# Side-chain substitutions in a minibinder against an Ilyobacter acetyltransferase

The starting design was a helical minibinder of 63 residues, modelled against the [ribosomal protein bS18]-alanine N-acetyltransferase of Ilyobacter.

Target sequence, possibly a single domain of the protein: MQIIQGMDTDNIEELYQLEKKYFPGNYYSRDSLFKMLENSRYYFWGVWKKERLIGYVILLDSIDIFEIIKIAVNTSCRNQGIGEKMLRTILQNVEKNIHLEVRESNLAAIKLYEKMGFKNLFKRKDYYGDTGEDALVMALSKQ

Starting design: MLEEMLKIVKEEFKKQGDDMTPEQKIALLQQAFRRLARVLKGDPVDGAEKDPFLQRLVEAARQ

This is the structural model for those sequences.
């Protein structure tokens, strides 16, 4: 059974390992995750299966909008609707527009975001410093 | 400080191309200043030190 719930500082090590695995050139340190988890403007949602963390999302409350800072799903658990399930949980719990940035090459994520109602706002050329890859900036309007 | 930031942002707009609508330019400004605010507050921003645009904004804000 998959469980979606909030995360706290007890989850740092498991979260850090997923960060390194799925964002090897661009992952948060343990100290950064600790600071974010203690900050009331950051919301961490995790998905557990058999007590193992298999996905997470980091959401930031920014003035007029929420921002999805990171979203990841364990590779072996992809195509089981977990990303969609996490996004649905977020959408049910927020009343503001949601923005995100995604690598232009990440077609699977873009497809998921479009399915959830996200629209492409604009492109940021050379946004990702590690590759020089462009980002799509996408937003979901709550009305 | 604000004038220097506007210069930096105008240079970034030129890099993005001439086909941006006014709405897209506003969205880019909002996105850039949200990232800037995170850095100035001491929040983690992955890749901040490798992002020249963001670093120029940070430098201008700290003058």
């Amino acid at each position: 059974m998959q469980i979606i719930q909030g995360m706290d500082t007890d989850n740092i090590e498991e979260l850090y390992q997923l960060e390194k695995k799925y964002f090897p050139g661009n992952y948060y340190s343990r100290d950064s995750l600790f600071k974010m988890l203690e900050n009331s403007r950051y919301y961490f949602w995790g998905v557990w299966k058999k007590e193992r963390l298999i996905g997470y999302v980091i959401l930031l409350d920014s003035i007029d909008i929420f921002e999805i800072i990171k979203i990841a799903v364990n590779t072996s658990c992809r195509n089981q609707g977990i990303g969609e399930k996490m996004l649905r949980t977020i959408l049910q719990n927020v009343e503001k527009n949601i923005h995100l940035e995604v690598r232009e090459s990440n077609l699977a994520a873009i497809k998921l975001y479009e399915k959830m109602g996200f629209k492409n706002l604009f492109k940021r050329k050379d946004y990702y410093g590690d590759t020089g890859e462009d980002a799509l900036v996408m937003a979901l309007s709550k009305q | 400080m604000l004038e220097e930031m506007l210069k930096i942002v105008k240079e970034e707009f030129k890099k993005q191309g001439d086909d941006m609508t006014p709405e897209q330019k506003i969205a880019l400004l909002q996105q850039a200043f949200r990232r800037l605010a995170r850095v100035l507050k001491g929040d983690p921003v992955d890749g901040a030190e490798k992002d020249p645009f963001l670093q120029r904004l940070v430098e201008a804000a700290r003058q």

The binder's second helix formed the middle of the interface, running from target F122 and R124 past E101 and Y127 to I65 and L60. Its first helix met the target's R124–D126 segment, while the loop after the second helix lay against target Y28, S32, M36, Y42 and K70. All structures and outcomes described here were computed, and none was tested experimentally.

## 1. R34A

Taken alone, the R34A variant was predicted to bind far less tightly than the starting design, which remained the running best. Binder R34, in the second helix, had rested against target I65, and with alanine the binder could not be placed reliably. The long arginine side chain probably supplied packing that a methyl group could not.

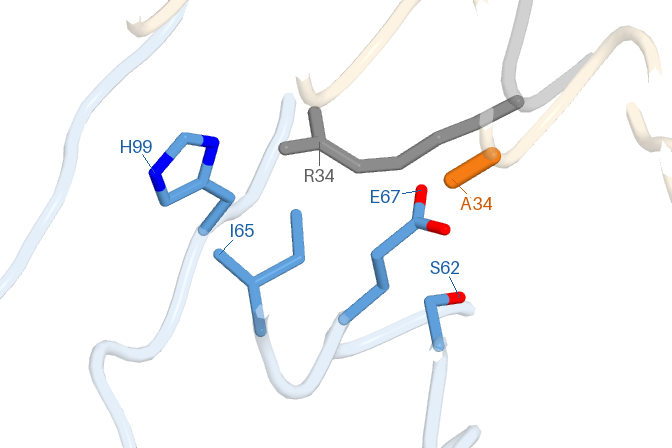
R34A is shown near target S62, I65, E67 and H99, with the old side chain gray, the new one orange and target residues blue. Each close-up shows one of several predicted models, with close polar atoms joined by dashes; a bond that most other predictions lack is treated as absent in the text.

## 2. E12R, R34N and P44E

The predicted affinity of the E12R, R34N and P44E variant sank far below the running best, and it was discarded. Binder E12 had formed a salt bridge with target R124, R34 had touched target I65, and P44 had lain against target Y28, S32 and M36. No dependable pose emerged, and the loss could not be assigned to any one substitution.

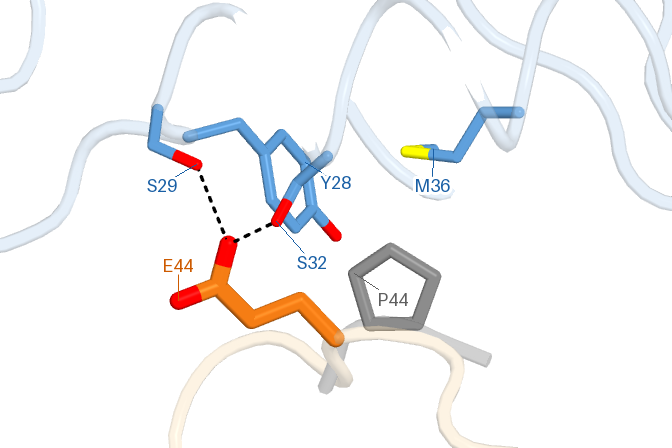
P44E is shown with target Y28, S29, S32 and M36.

## 3. Q16D

The binder was altered by Q16D, and its modelled grip stayed much as it was. In the first helix, Q16 had packed against target R124 and K125 and hydrogen-bonded with the latter. The shorter aspartate kept only the K125 packing, suggesting that the hydrogen bonds contributed little overall. Glutamine was retained.

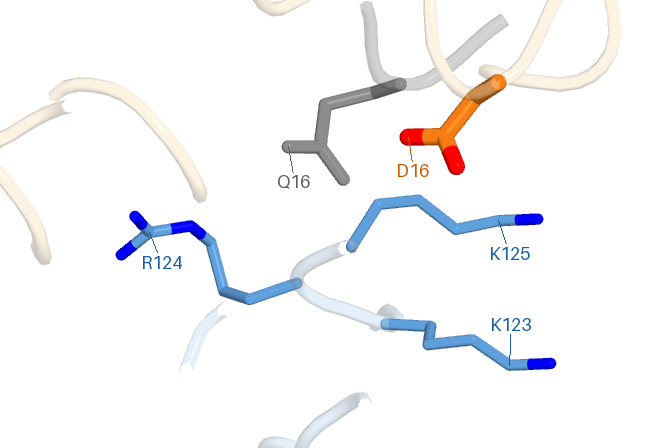
Q16D is shown with target K123, R124 and K125.

## 4. R34P

The effect of R34P was to reduce predicted binding, and it was set aside. Whereas arginine had leaned on target I65, the proline variant had no trustworthy placement. Like alanine, proline lacks arginine's reach and charge, and it may also have distorted the helix.

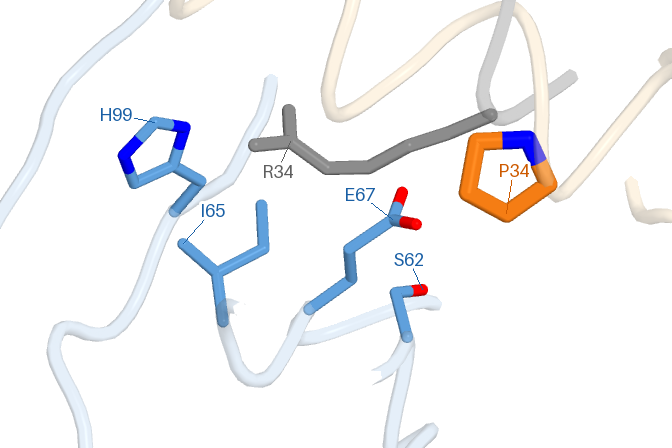
R34P is shown with target S62, I65, E67 and H99.

## 5. P44E

Once P44E was introduced alone, the design became neither a tighter nor a weaker binder in the model. The loop glutamate lost proline's contact with target Y28, kept those with S32 and M36, and hydrogen-bonded to S32 and, through its backbone, Y42. Elsewhere, binder R38 gained a salt bridge with target E67 as contacts with target Y127 thinned. These changes apparently cancelled, and proline stayed.

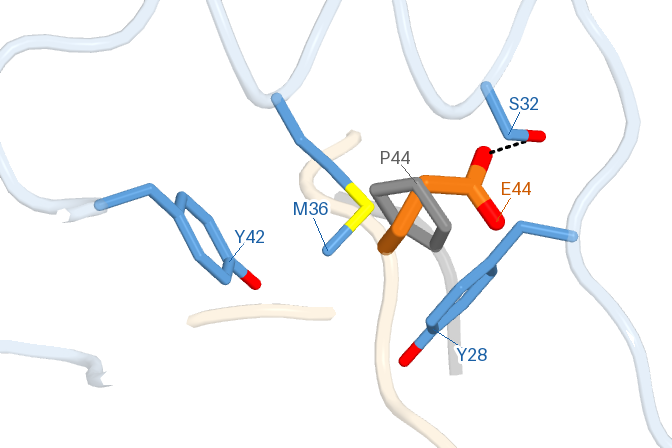
P44E is shown with target Y28, S32, M36 and Y42.

## 6. L28Y

By itself, the L28Y variant was expected to bind about as tightly as the running best. Like leucine, the tyrosine in the binder's second helix lay against target F122 and R124, and it added a hydrogen bond to R124. The site seemed to accommodate a ring without rewarding the extra bond, and leucine was kept.

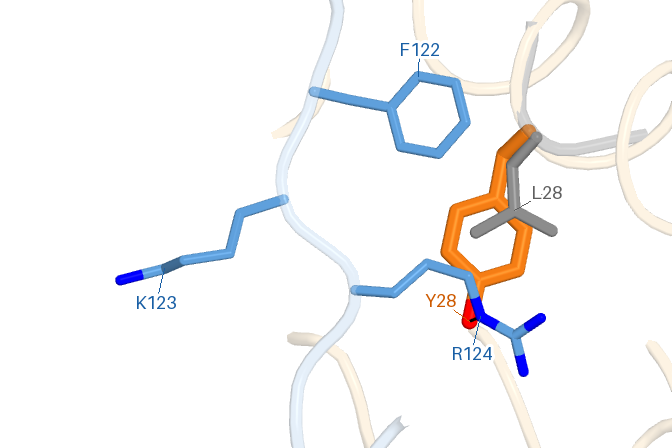
L28Y is shown with target F122, K123 and R124.

## 7. K25R, Q31F and D46E

With K25R, Q31F and D46E, computed affinity fell below the running best, and none was adopted. Binder K25 had made no lasting contact, Q31 had hydrogen-bonded to target E101, R124 and Y127, and D46 had touched target Y28 and paired with K70. Phenylalanine cannot make glutamine's hydrogen bonds, but the pose was uncertain and the cause was not isolated.

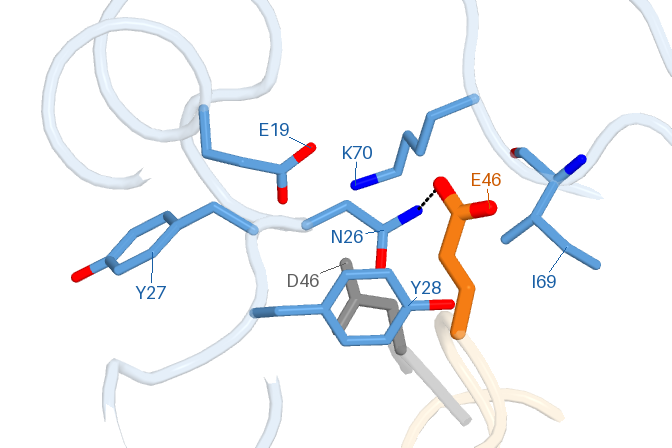
D46E is shown with target N26, Y27, Y28 and K70.

## 8. D43P

The binder's loop was altered by D43P, leaving its predicted grip about the same. A hydrogen bond to target Y42 gave way to packing against target K35 and M36. Binder R35 gained salt bridges with target E67 and E101, while some contacts with target Y127 and Y28 disappeared. The exchange appeared even, and aspartate remained.

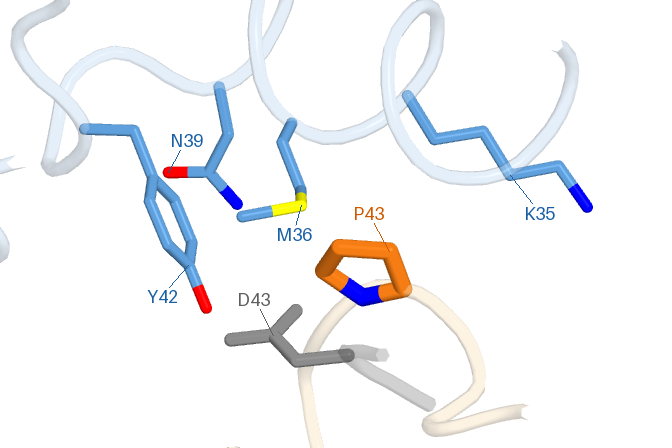
D43P is shown with target K35, M36, N39 and Y42.

## 9. E12L, Q16W and R34E

What E12L, Q16W and R34E did together was sharply reduce predicted binding, and they were rejected. The original residues had engaged target R124, K125 and I65, whereas the variant found no convincing pose. Glutamate at binder position 34 may have been repelled by target D64 and E67, although the other substitutions could also have been responsible.

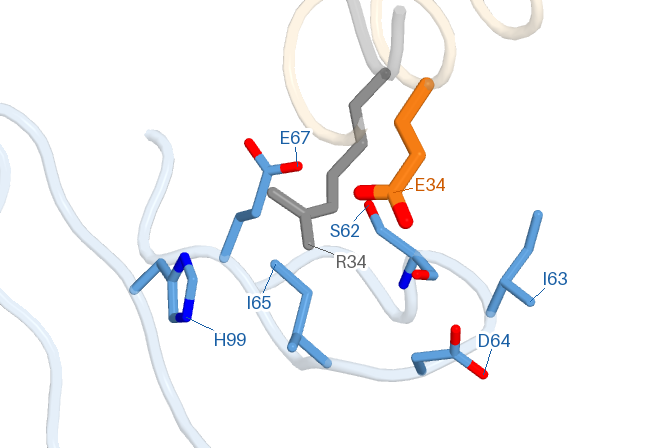
R34E is shown with target S62, D64, I65 and E67.

## 10. D46M

Once D46M was introduced, the design became a tighter binder in the model and took over as the running best. The loop aspartate had touched target Y28 and formed a salt bridge with K70. Methionine gave up that bridge and spread along target N26, Y27 and Y28. Broader packing against this tyrosine-rich loop, with no charge to strip of water, plausibly outweighed the ion pair.

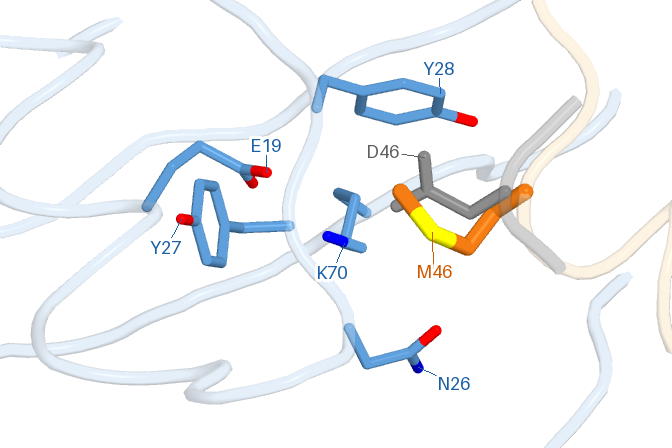
D46M is shown with target N26, Y27, Y28 and K70.

## 11. A27Q

The A27Q variant was predicted to bind about as tightly as the running best. Alanine in the second helix had touched target F122, and glutamine reached L121 as well. The added contact seemed to be worth little, and alanine was kept.

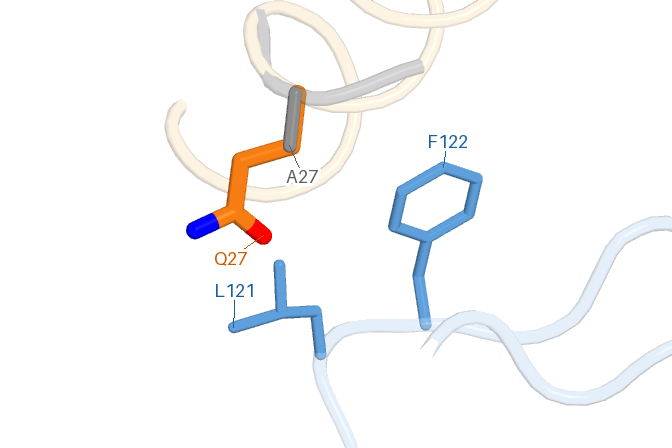
A27Q is shown with target L121 and F122.

## 12. Q16D with M46 present

The Q16D variant's computed affinity stayed level with the running best. Aspartate only grazed target K123 and K125, giving up glutamine's packing and hydrogen bonds. This again suggested that those contacts were dispensable, and the substitution was not carried forward.

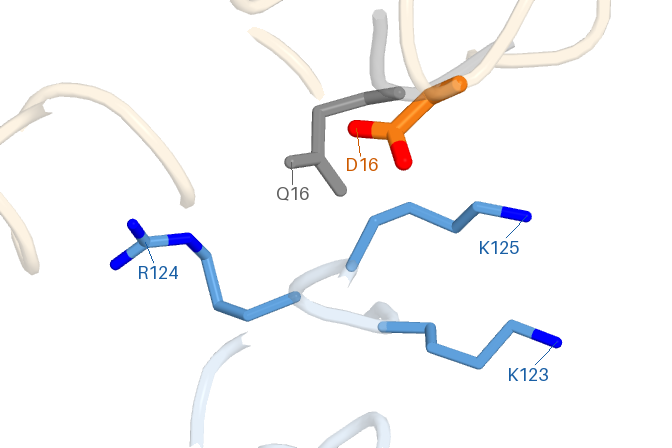
Q16D is shown beside target K123, R124 and K125.

## 13. K15R

The binder was altered by K15R, which tightened its predicted grip and gave a new running best. Lysine in the first helix had simply rested against target D126. Arginine formed a salt bridge with that residue and hydrogen-bonded to the backbone of target K125. Its broad guanidinium group can serve several acceptors at once, which probably outweighed the nearby positive charge of target R124.

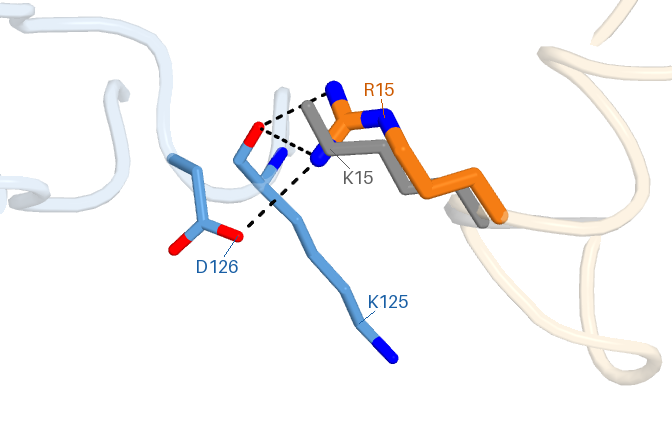
K15R is shown with target K125 and D126.

## 14. G47N

In essence, G47N reduced modelled binding, so glycine stayed. This loop position had lacked a persistent target contact. Asparagine gained a hydrogen bond to target N26, but binder D43 lost its bond to target Y42. The loop may have relied on glycine's backbone freedom to settle against the target.

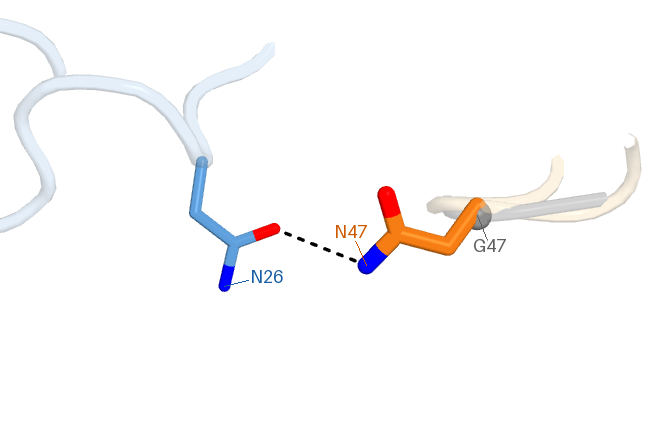
G47N is shown with target N26.

## 15. M46E

With M46E in place, the design became a weaker binder by prediction, and methionine was retained. Glutamate lost the contact with target Y27, although it still touched N26 and Y28, hydrogen-bonded to N26 and restored the K70 salt bridge. As with aspartate, pairing with target K70 seemed a poor substitute for methionine's packing.

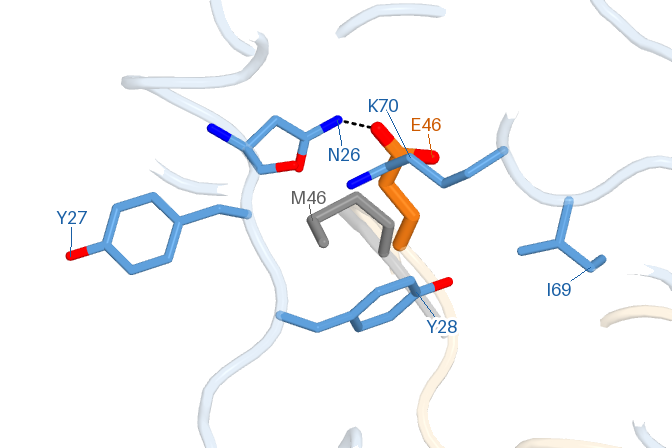
M46E is shown with target N26, Y27, Y28 and K70.

## 16. Q24M, D43S and M46K

The variant combining Q24M, D43S and M46K was expected to bind far less tightly than the running best and was dropped. Binder M24 touched target F122 as glutamine had, while S43 lost the hydrogen bond to target Y42. Binder K46 left target Y27 and lay against N26, Y28 and K70. Repulsion between the lysines was possible, but their effect was not isolated, and contacts also shifted along the second helix.

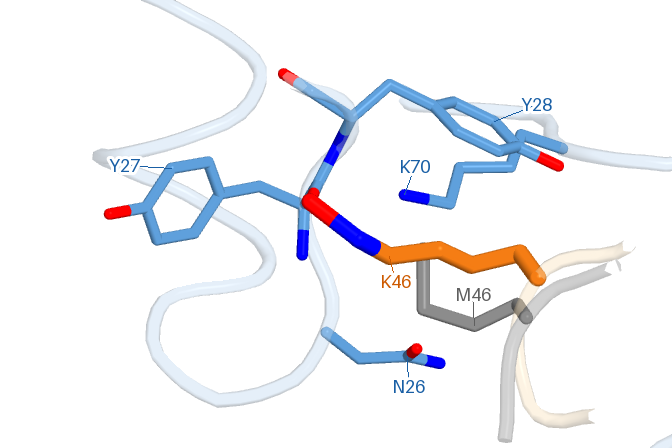
M46K is shown with target N26, Y27, Y28 and K70.

## 17. L28F, M46E and F53Y

The predicted affinity of the L28F, M46E and F53Y variant rose far above the running best, and all three were carried forward. Binder F28 kept leucine's contacts with target F122 and R124, while Y53, in the third helix, only brushed R124 as phenylalanine had. Binder E46 stayed against target Y28 but now hydrogen-bonded to S29 and S32, without the K70 pairing seen for M46E alone.

Along the second helix, Q31 and R35 left target Y127 for F122 and E67 respectively, and binder R34 reached target S62. Since M46E alone had been unfavorable, the gain may have depended on this rearrangement, and no single substitution could be credited.

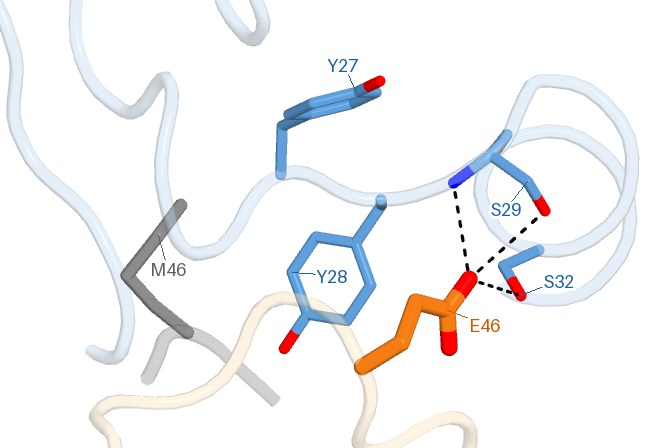
M46E is shown with target Y27, Y28, S29 and S32, with the old binder laid onto the new pose.

## 18. F28E

The binder was altered by F28E, which greatly loosened its modelled grip, so phenylalanine stayed. Glutamate still lay against target F122 and R124, but binder R34 lost target S62 and binder R35 lost its bridge to target E67. A carboxylate was probably costly to bury against an aromatic ring, even with an arginine nearby.

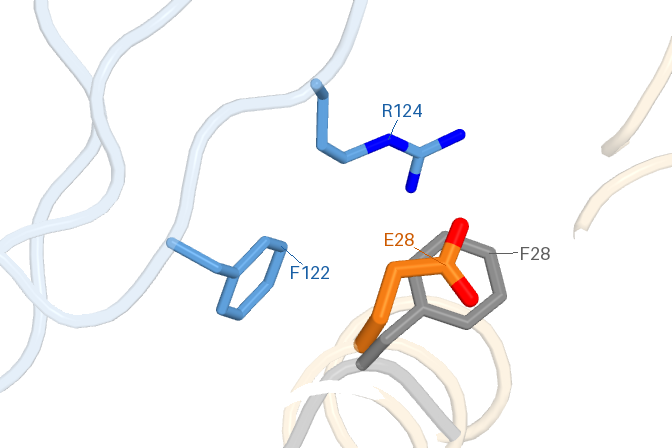
F28E is shown with target F122 and R124.

## The final design and the target's preferences

The best design overall was variant 17, which differed from the start by K15R, L28F, D46E and F53Y. It was predicted to bind far more tightly than the starting design, with a confidently modelled interface.

Final design: MLEEMLKIVKEEFKRQGDDMTPEQKIAFLQQAFRRLARVLKGDPVEGAEKDPYLQRLVEAARQ

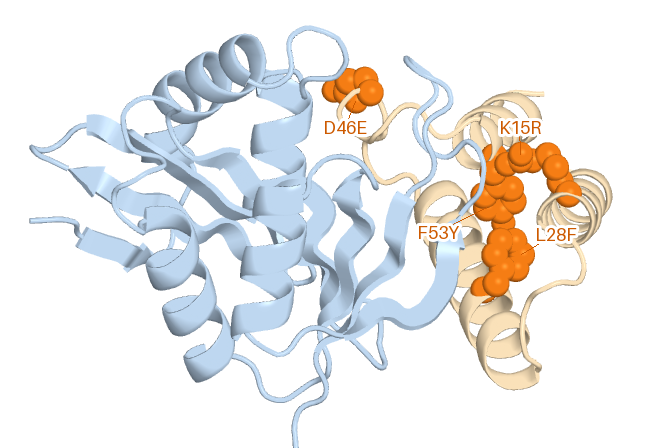
The final complex is shown with the target pale blue, the binder pale orange and the side chains that differ from the start as orange spheres.

The predictions favored an interface built on the binder's second helix, with a large, mostly nonpolar residue at position 28 against target F122 and R124. They also favored arginine at binder position 34, which finally lay against target S62 and I65 and paired with D64. Binder Q31, R35 and R38 complemented the acidic target residues E101 and E67, although none was varied alone. In the first helix, arginine at position 15 suited target D126, while the single substitutions at binder positions 16, 27, 43 and 44 made little difference.

In the binder's loop, the predictions favored glycine at position 47 and a residue at 46 that lay along target Y28. Methionine was preferred in single comparisons, and glutamate prevailed only alongside L28F and F53Y, when it faced target S29 and S32. The predictions argued against replacing binder R34, placing an acid at position 28, or trading loop packing for a salt bridge with target K70.